User: The target is an anti-sigma factor antagonist from Pseudomonadota: MRVAKEVRDDRTVLSIQEDRIDAHNSGELKDVVLKTLEGGAQNVVIDLARVQFIDSSGLGALLSGYKNASLRSSGFALAGLQPRVRSMFELTRLHRVFDIYPSLQLALSA

The starting nanobody, numbered sequentially along its chain, is: QVQLQESGGGLVQAGGSLRLSCAASGSTDGILGTGWYRQAPGKEREFVAGIAINGKTNYADSVKGRFTISRDNDTVYLQMNSLKPEDTAVYYCAAEALDFSSADYYTLYWGQGTQVTVSS

Co-folded model of the target and the binder:
Amino acid sequence: MRVAKEVRDDRTVLSIQEDRIDAHNSGELKDVVLKTLEGGAQNVVIDLARVQFIDSSGLGALLSGYKNASLRSSGFALAGLQPRVRSMFELTRLHRVFDIYPSLQLALSA
Amino acid sequence: QVQLQESGGGLVQAGGSLRLSCAASGSTDGILGTGWYRQAPGKEREFVAGIAINGKTNYADSVKGRFTISRDNDTVYLQMNSLKPEDTAVYYCAAEALDFSSADYYTLYWGQGTQVTVSS
């Protein structure tokens, strides 16, 4: 999985460079997030602006990241959901679980 | 698909303690919360305690201060102290998990149950 990592103050941004998150790559997403948290990241922001599709495996990987961040008292936010992806979060009610921002800029300003 | 396995039930005298365990396996990444329910003979199954994905806990009024729910990875524990005969029941572990085949996108999975008997 191609991921661009940027550290800004107390935030670590993981920008997903893939069009899809599904069973083929969700394990890699889970691993990248866990390693980032194990490395001491205080706040993780997942930038999904390029992601056009996510399935149950992808949502599960994000939930695993959320759980692992919570265990460490670390922040975990999502940014830049495209309309189709955002609709999936709303249908599954995961918008009530995650901190979701319309853009990376807004996530970093919070 | 999530499979839940309970353990730790048994016979104990009033005032005693038991610790129940619930091990989850299968597609556990999608679990939003895990909890314990109980059912006494002739009664409806009732909520006992739950722990959410973010670690927040919730308890039925009848067990507050006596029972503690906790989680370590994919295993959830229920520490039951100061047990009373009225706590006698079959205790079921339940997990709410993401399921795209469900119309509500979630399925509540149940374990087989473990008997807790508190003698007076």

Reply: All structures and outcomes here are computed predictions rather than measurements, and real binding may differ.

User: Do the binder changes I53V, D104H and Y105N improve or worsen binding?

Reply: They are predicted to worsen it. V53 keeps target L63 and K67 but trades Y66 for V97. H104 loses a backbone hydrogen bond to target R93, and N105 only grazes target L91, where tyrosine lay against L91 and T92. Other contacts shift too, and binder D74 loses its salt bridge to target K67. No single change can be blamed, and the starting design remains the parent.

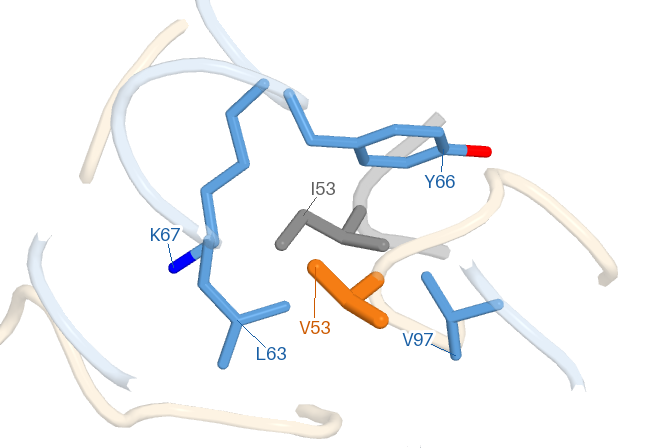
I53V is shown with target L63, Y66, K67 and V97, the old side chain gray, the new one orange and target residues blue. The close-ups each come from a single predicted structure, whose polar contacts are dashed; the discussion ignores those that don't recur across predictions.

User: In what direction, if any, would D104S, Y105W and Y106S move binding?

Reply: Sharply downward, by prediction. No reliable binding arrangement emerges. In the parent, these CDR3 residues hold target L91, T92 and R93, with binder Y106 hydrogen bonding to the target's T92 backbone, so the changes may disturb that grip.

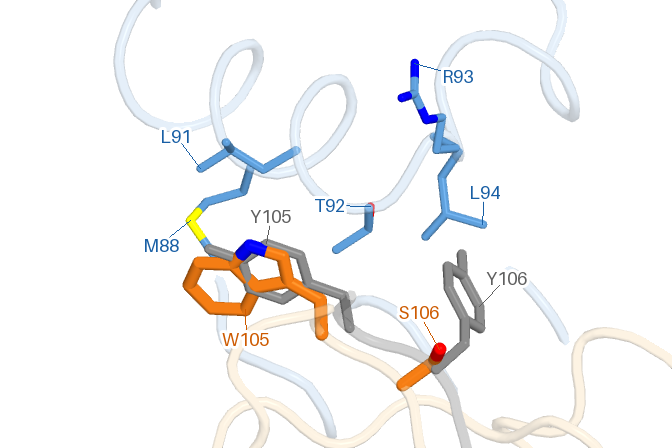
Y105W and Y106S are shown near target L91, T92 and R93.

User: Is the nanobody a worse binder than the parent after D29Y?

Reply: Yes, it is expected to bind far worse. D29 in CDR1 rests against target G60 and forms a salt bridge with target K30. Tyrosine removes the charge and adds bulk, either of which could explain why its placement becomes uncertain.

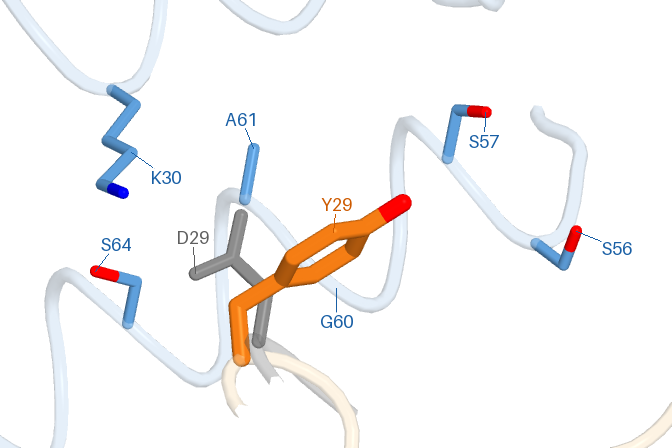
D29Y is shown near target K30, G60 and S64.

User: Do F100W, Y105F and Y106D improve or worsen binding?

Reply: They greatly worsen predicted binding. The parent's F100 lies against target S56, L59, M88 and T92. Tryptophan may crowd that patch, and aspartate at 106 gives up an aromatic ring, but the modelled complex is too uncertain to tell what matters.

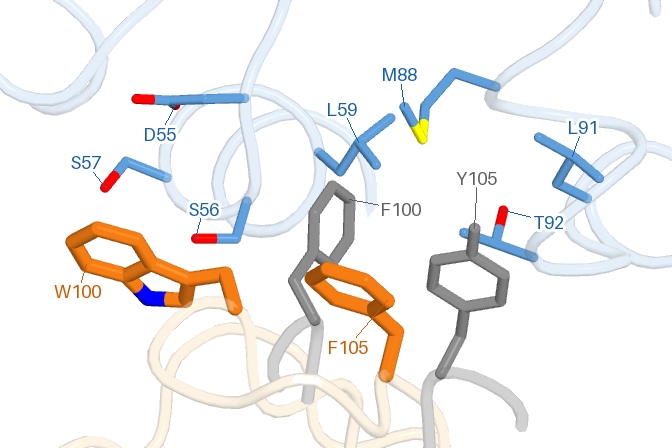
F100W and Y105F are overlaid on the parent's pose near target L59, M88, L91 and T92.

User: Which way, if any, would Y105G alone move binding?

Reply: Steeply downward in the prediction, with no dependable pose. Glycine removes the ring covering target L91 and T92 and makes the loop more flexible, so this parent appears to rely on the side chain at 105.

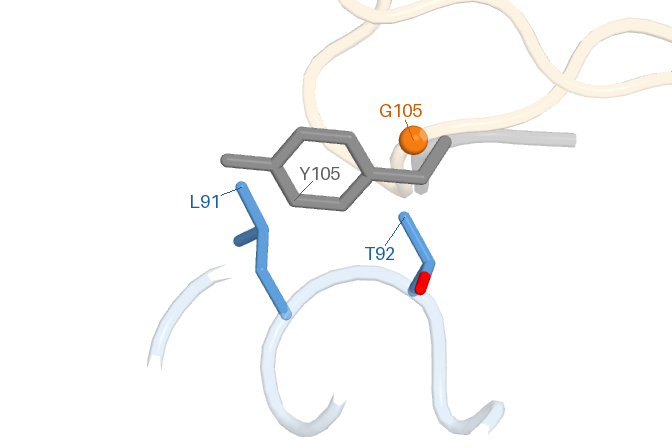
Y105G is shown beside target L91 and T92.

User: Is binding worse after L32I, I53Q and N54D?

Reply: Yes, it is computed to be much worse. In the parent, L32 meets target L63, I53 spans target L63, Y66 and K67, and N54 leans on target Y66. A more polar CDR2 may suit this largely nonpolar patch poorly, though the new contacts cannot be trusted.

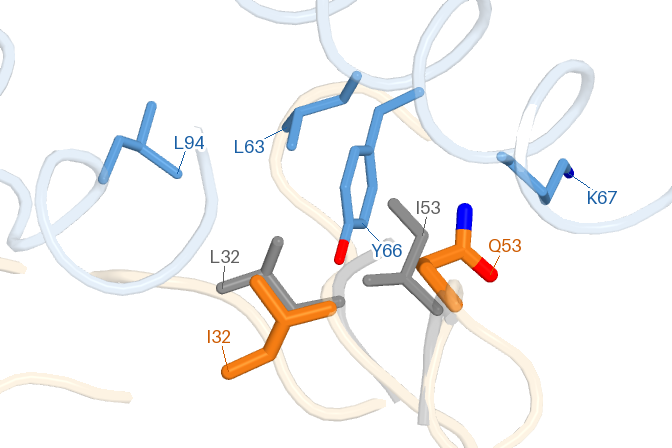
I53Q and L32I are overlaid on the parent's pose near target L63, Y66 and K67.

User: Do G30I and N54L help or hurt binding?

Reply: They are predicted to hurt it badly, leaving the binder's position unclear. Binder G30 just brushes target G60 and L63, where a branched side chain may not fit. Replacing binder N54 beside target Y66 could also contribute.

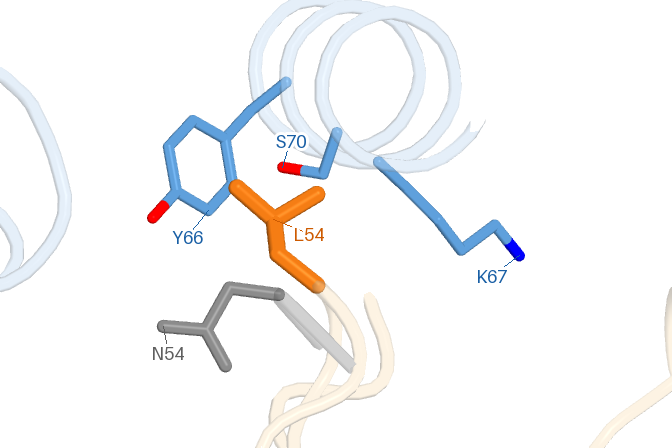
N54L is overlaid on the parent's pose near target Y66, K67 and S70.

User: In what direction would D29E and Y105F move binding?

Reply: Far downward, as modelled, with no convincing complex. Both changes are conservative: glutamate lengthens the acid paired with target K30, and phenylalanine drops the hydroxyl from the ring on target L91 and T92. The contacts do not explain so large a loss.

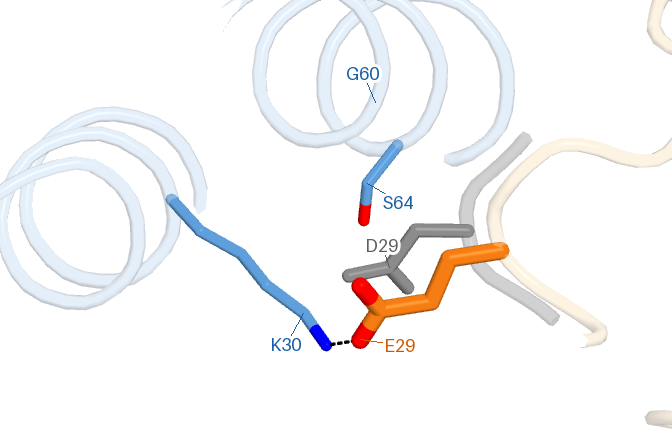
D29E is shown near target K30, G60 and S64.

User: Is it a worse binder after L98T and Y105S?

Reply: Yes, predicted binding is far worse. The parent's L98 sits against target L59 and T92, and its Y105 against target L91 and T92. Smaller, polar replacements probably cover less of this surface, although no clear pose confirms it.

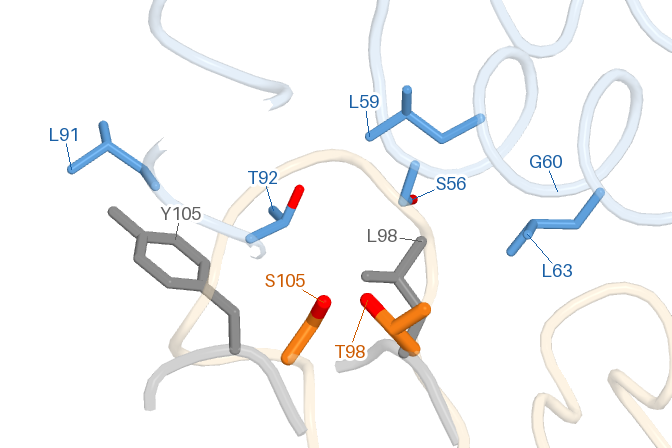
L98T and Y105S are overlaid on the parent's pose near target L59, L91 and T92.

User: Do F100L and A103P improve or worsen binding?

Reply: They improve predicted binding, and this variant replaces the starting design as parent. L100 keeps only target S56 from phenylalanine's contacts, and position 103 has no lasting contact before or after, so contacts do not explain the gain. Proline may stiffen CDR3, but neither change is tested alone.

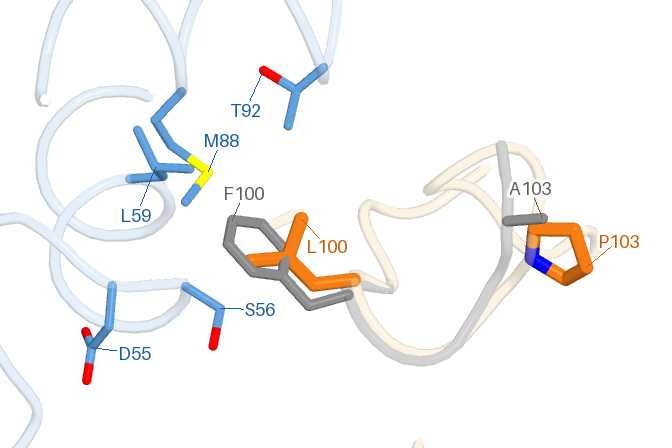
F100L and A103P are shown with target S56, L59, M88 and T92.

User: Which way would I53D move binding from this parent?

Reply: Strongly downward, by prediction, and the binder finds no settled position. Isoleucine offers a nonpolar surface to target L63, Y66 and K67. Burying a charge there probably costs more than any attraction to the lysine repays.

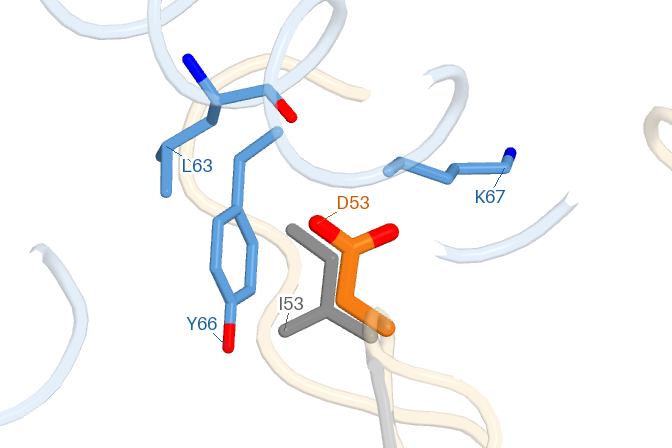
I53D is overlaid on the parent's pose near target L63, Y66 and K67.

User: Does L98A make it a worse binder than the parent?

Reply: Yes, it is expected to bind much worse, and its pose becomes doubtful. Alanine is probably too short to fill leucine's place against target L59 and T92.

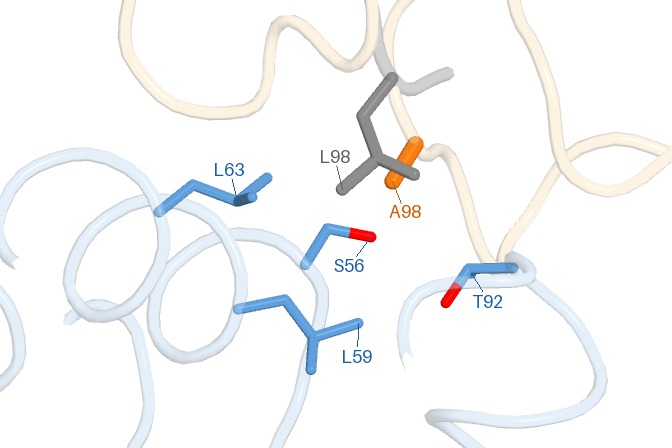
L98A is shown near target L59, L63 and T92.

User: Does Y105R improve or worsen binding?

Reply: It improves modelled binding and is carried forward. Arginine still lies against target L91 and T92, and binder L98 gains contact with target S56. Arginine's long carbon stem may stand in for the ring, though the reason for its advantage is unclear.

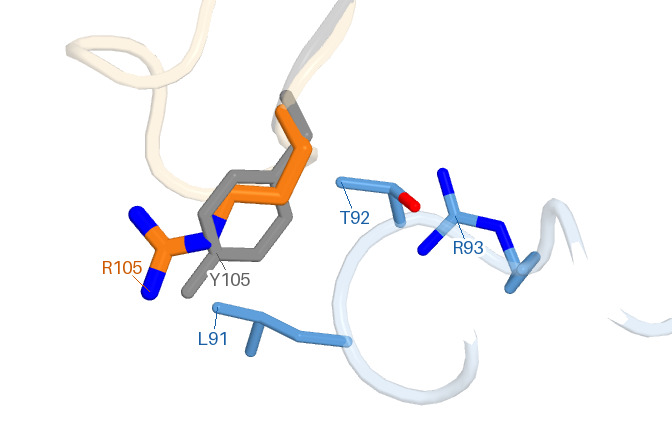
Y105R is shown beside target L91, T92 and R93.

User: In what direction would G33S, R105G and Y106R move binding?

Reply: Upward in the prediction, making this the new parent. R106 hydrogen bonds to the backbone of target T92 and R93, despite the nearby positive charge of R93. G105 only skims target T92, and S33 makes no stable contact. Binder L98 trades target S56 for L63, and binder N73 gains a backbone hydrogen bond to target K67, though binder R71 now brings a like charge near that lysine. Glycine at 105 is costly in round five, so the changes made since may compensate for it.

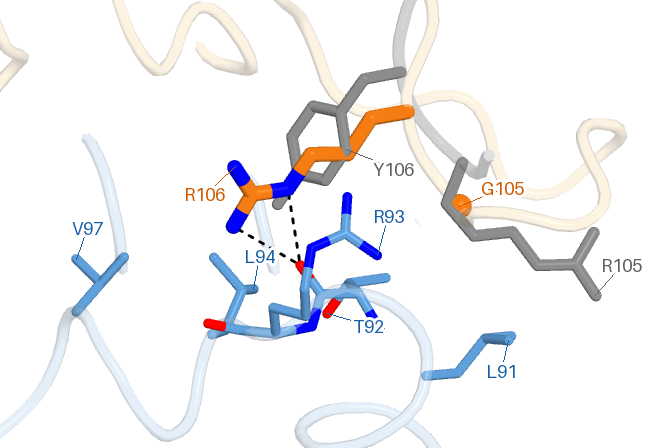
Y106R and R105G are shown near target L91, T92 and R93.

User: Is binding worse after G30D?

Reply: Yes, it is predicted to be worse. Aspartate only brushes target S56, G60 and L63, while binder D29 loses its packing against target K30, and binder L98 parts from target L63 and L94. An added acid beside D29 may unsettle the fit.

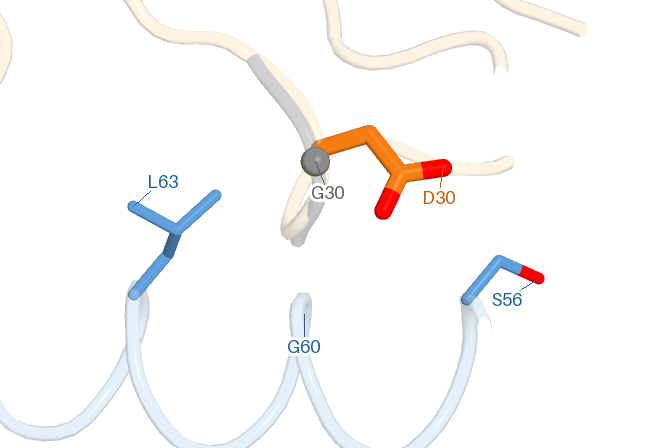
G30D is shown near target S56, G60 and L63.

User: Do G30F, I53F and D104T improve or worsen binding?

Reply: They greatly worsen computed binding. F30 reaches target S56 and G60, and F53 adds target V97. However, T104 loses the backbone hydrogen bond to target R93, and binder D29 no longer nestles against target K30. The added aromatic contact apparently does not offset what is disturbed.

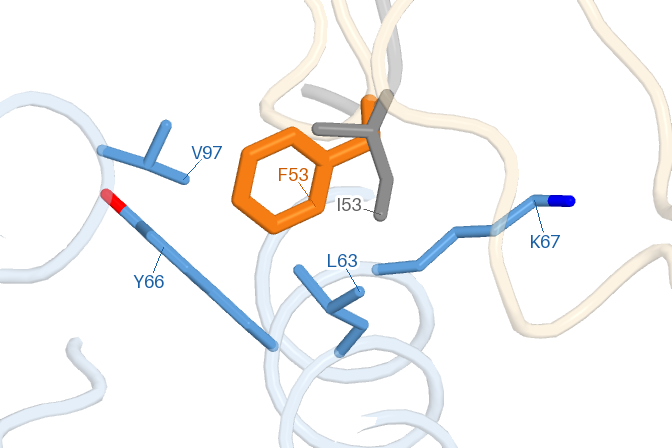
I53F is shown near target L63, Y66, K67 and V97.

User: Which design is best overall?

Reply: The design from round fourteen, which is predicted to bind far better than the start and has a confidently modelled interface. It carries G33S, F100L, A103P, Y105G and Y106R: QVQLQESGGGLVQAGGSLRLSCAASGSTDGILSTGWYRQAPGKEREFVAGIAINGKTNYADSVKGRFTISRDNDTVYLQMNSLKPEDTAVYYCAAEALDLSSPDGRTLYWGQGTQVTVSS

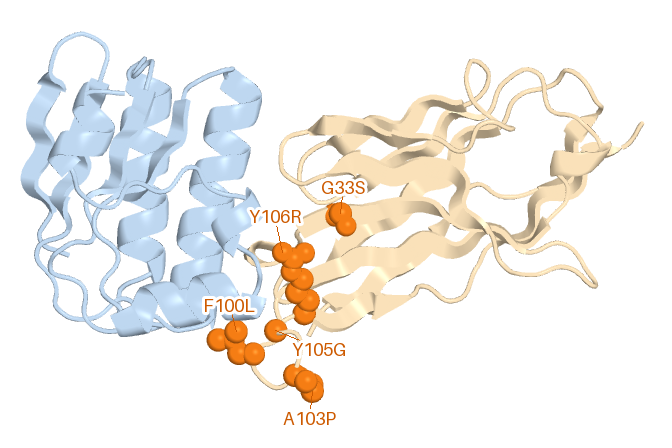
The final complex shows the target in pale blue and the binder in pale orange, with side chains that differ from the start as orange spheres.

User: What does this target want from a binder?

Reply: The predictions favor medium-sized nonpolar side chains against its helices: binder L32 and I53 at target L63, binder L98 among target L59, L63, T92 and L94, and binder L100 at target S56 and M88. Around these, they favor polar anchors. Binder D29 and D74 pair with target K30 and K67 respectively, while binder D104 and R106 form hydrogen bonds involving backbone atoms around target T92 and R93.

They disfavor tyrosine at binder position 29, aspartate at 30 or 53, and alanine at 98. Every variant replacing G30 fares worse, as does every one replacing D104, though the latter always includes other changes. At 105, arginine is preferred to tyrosine, and glycine is tolerated only alongside the other final changes.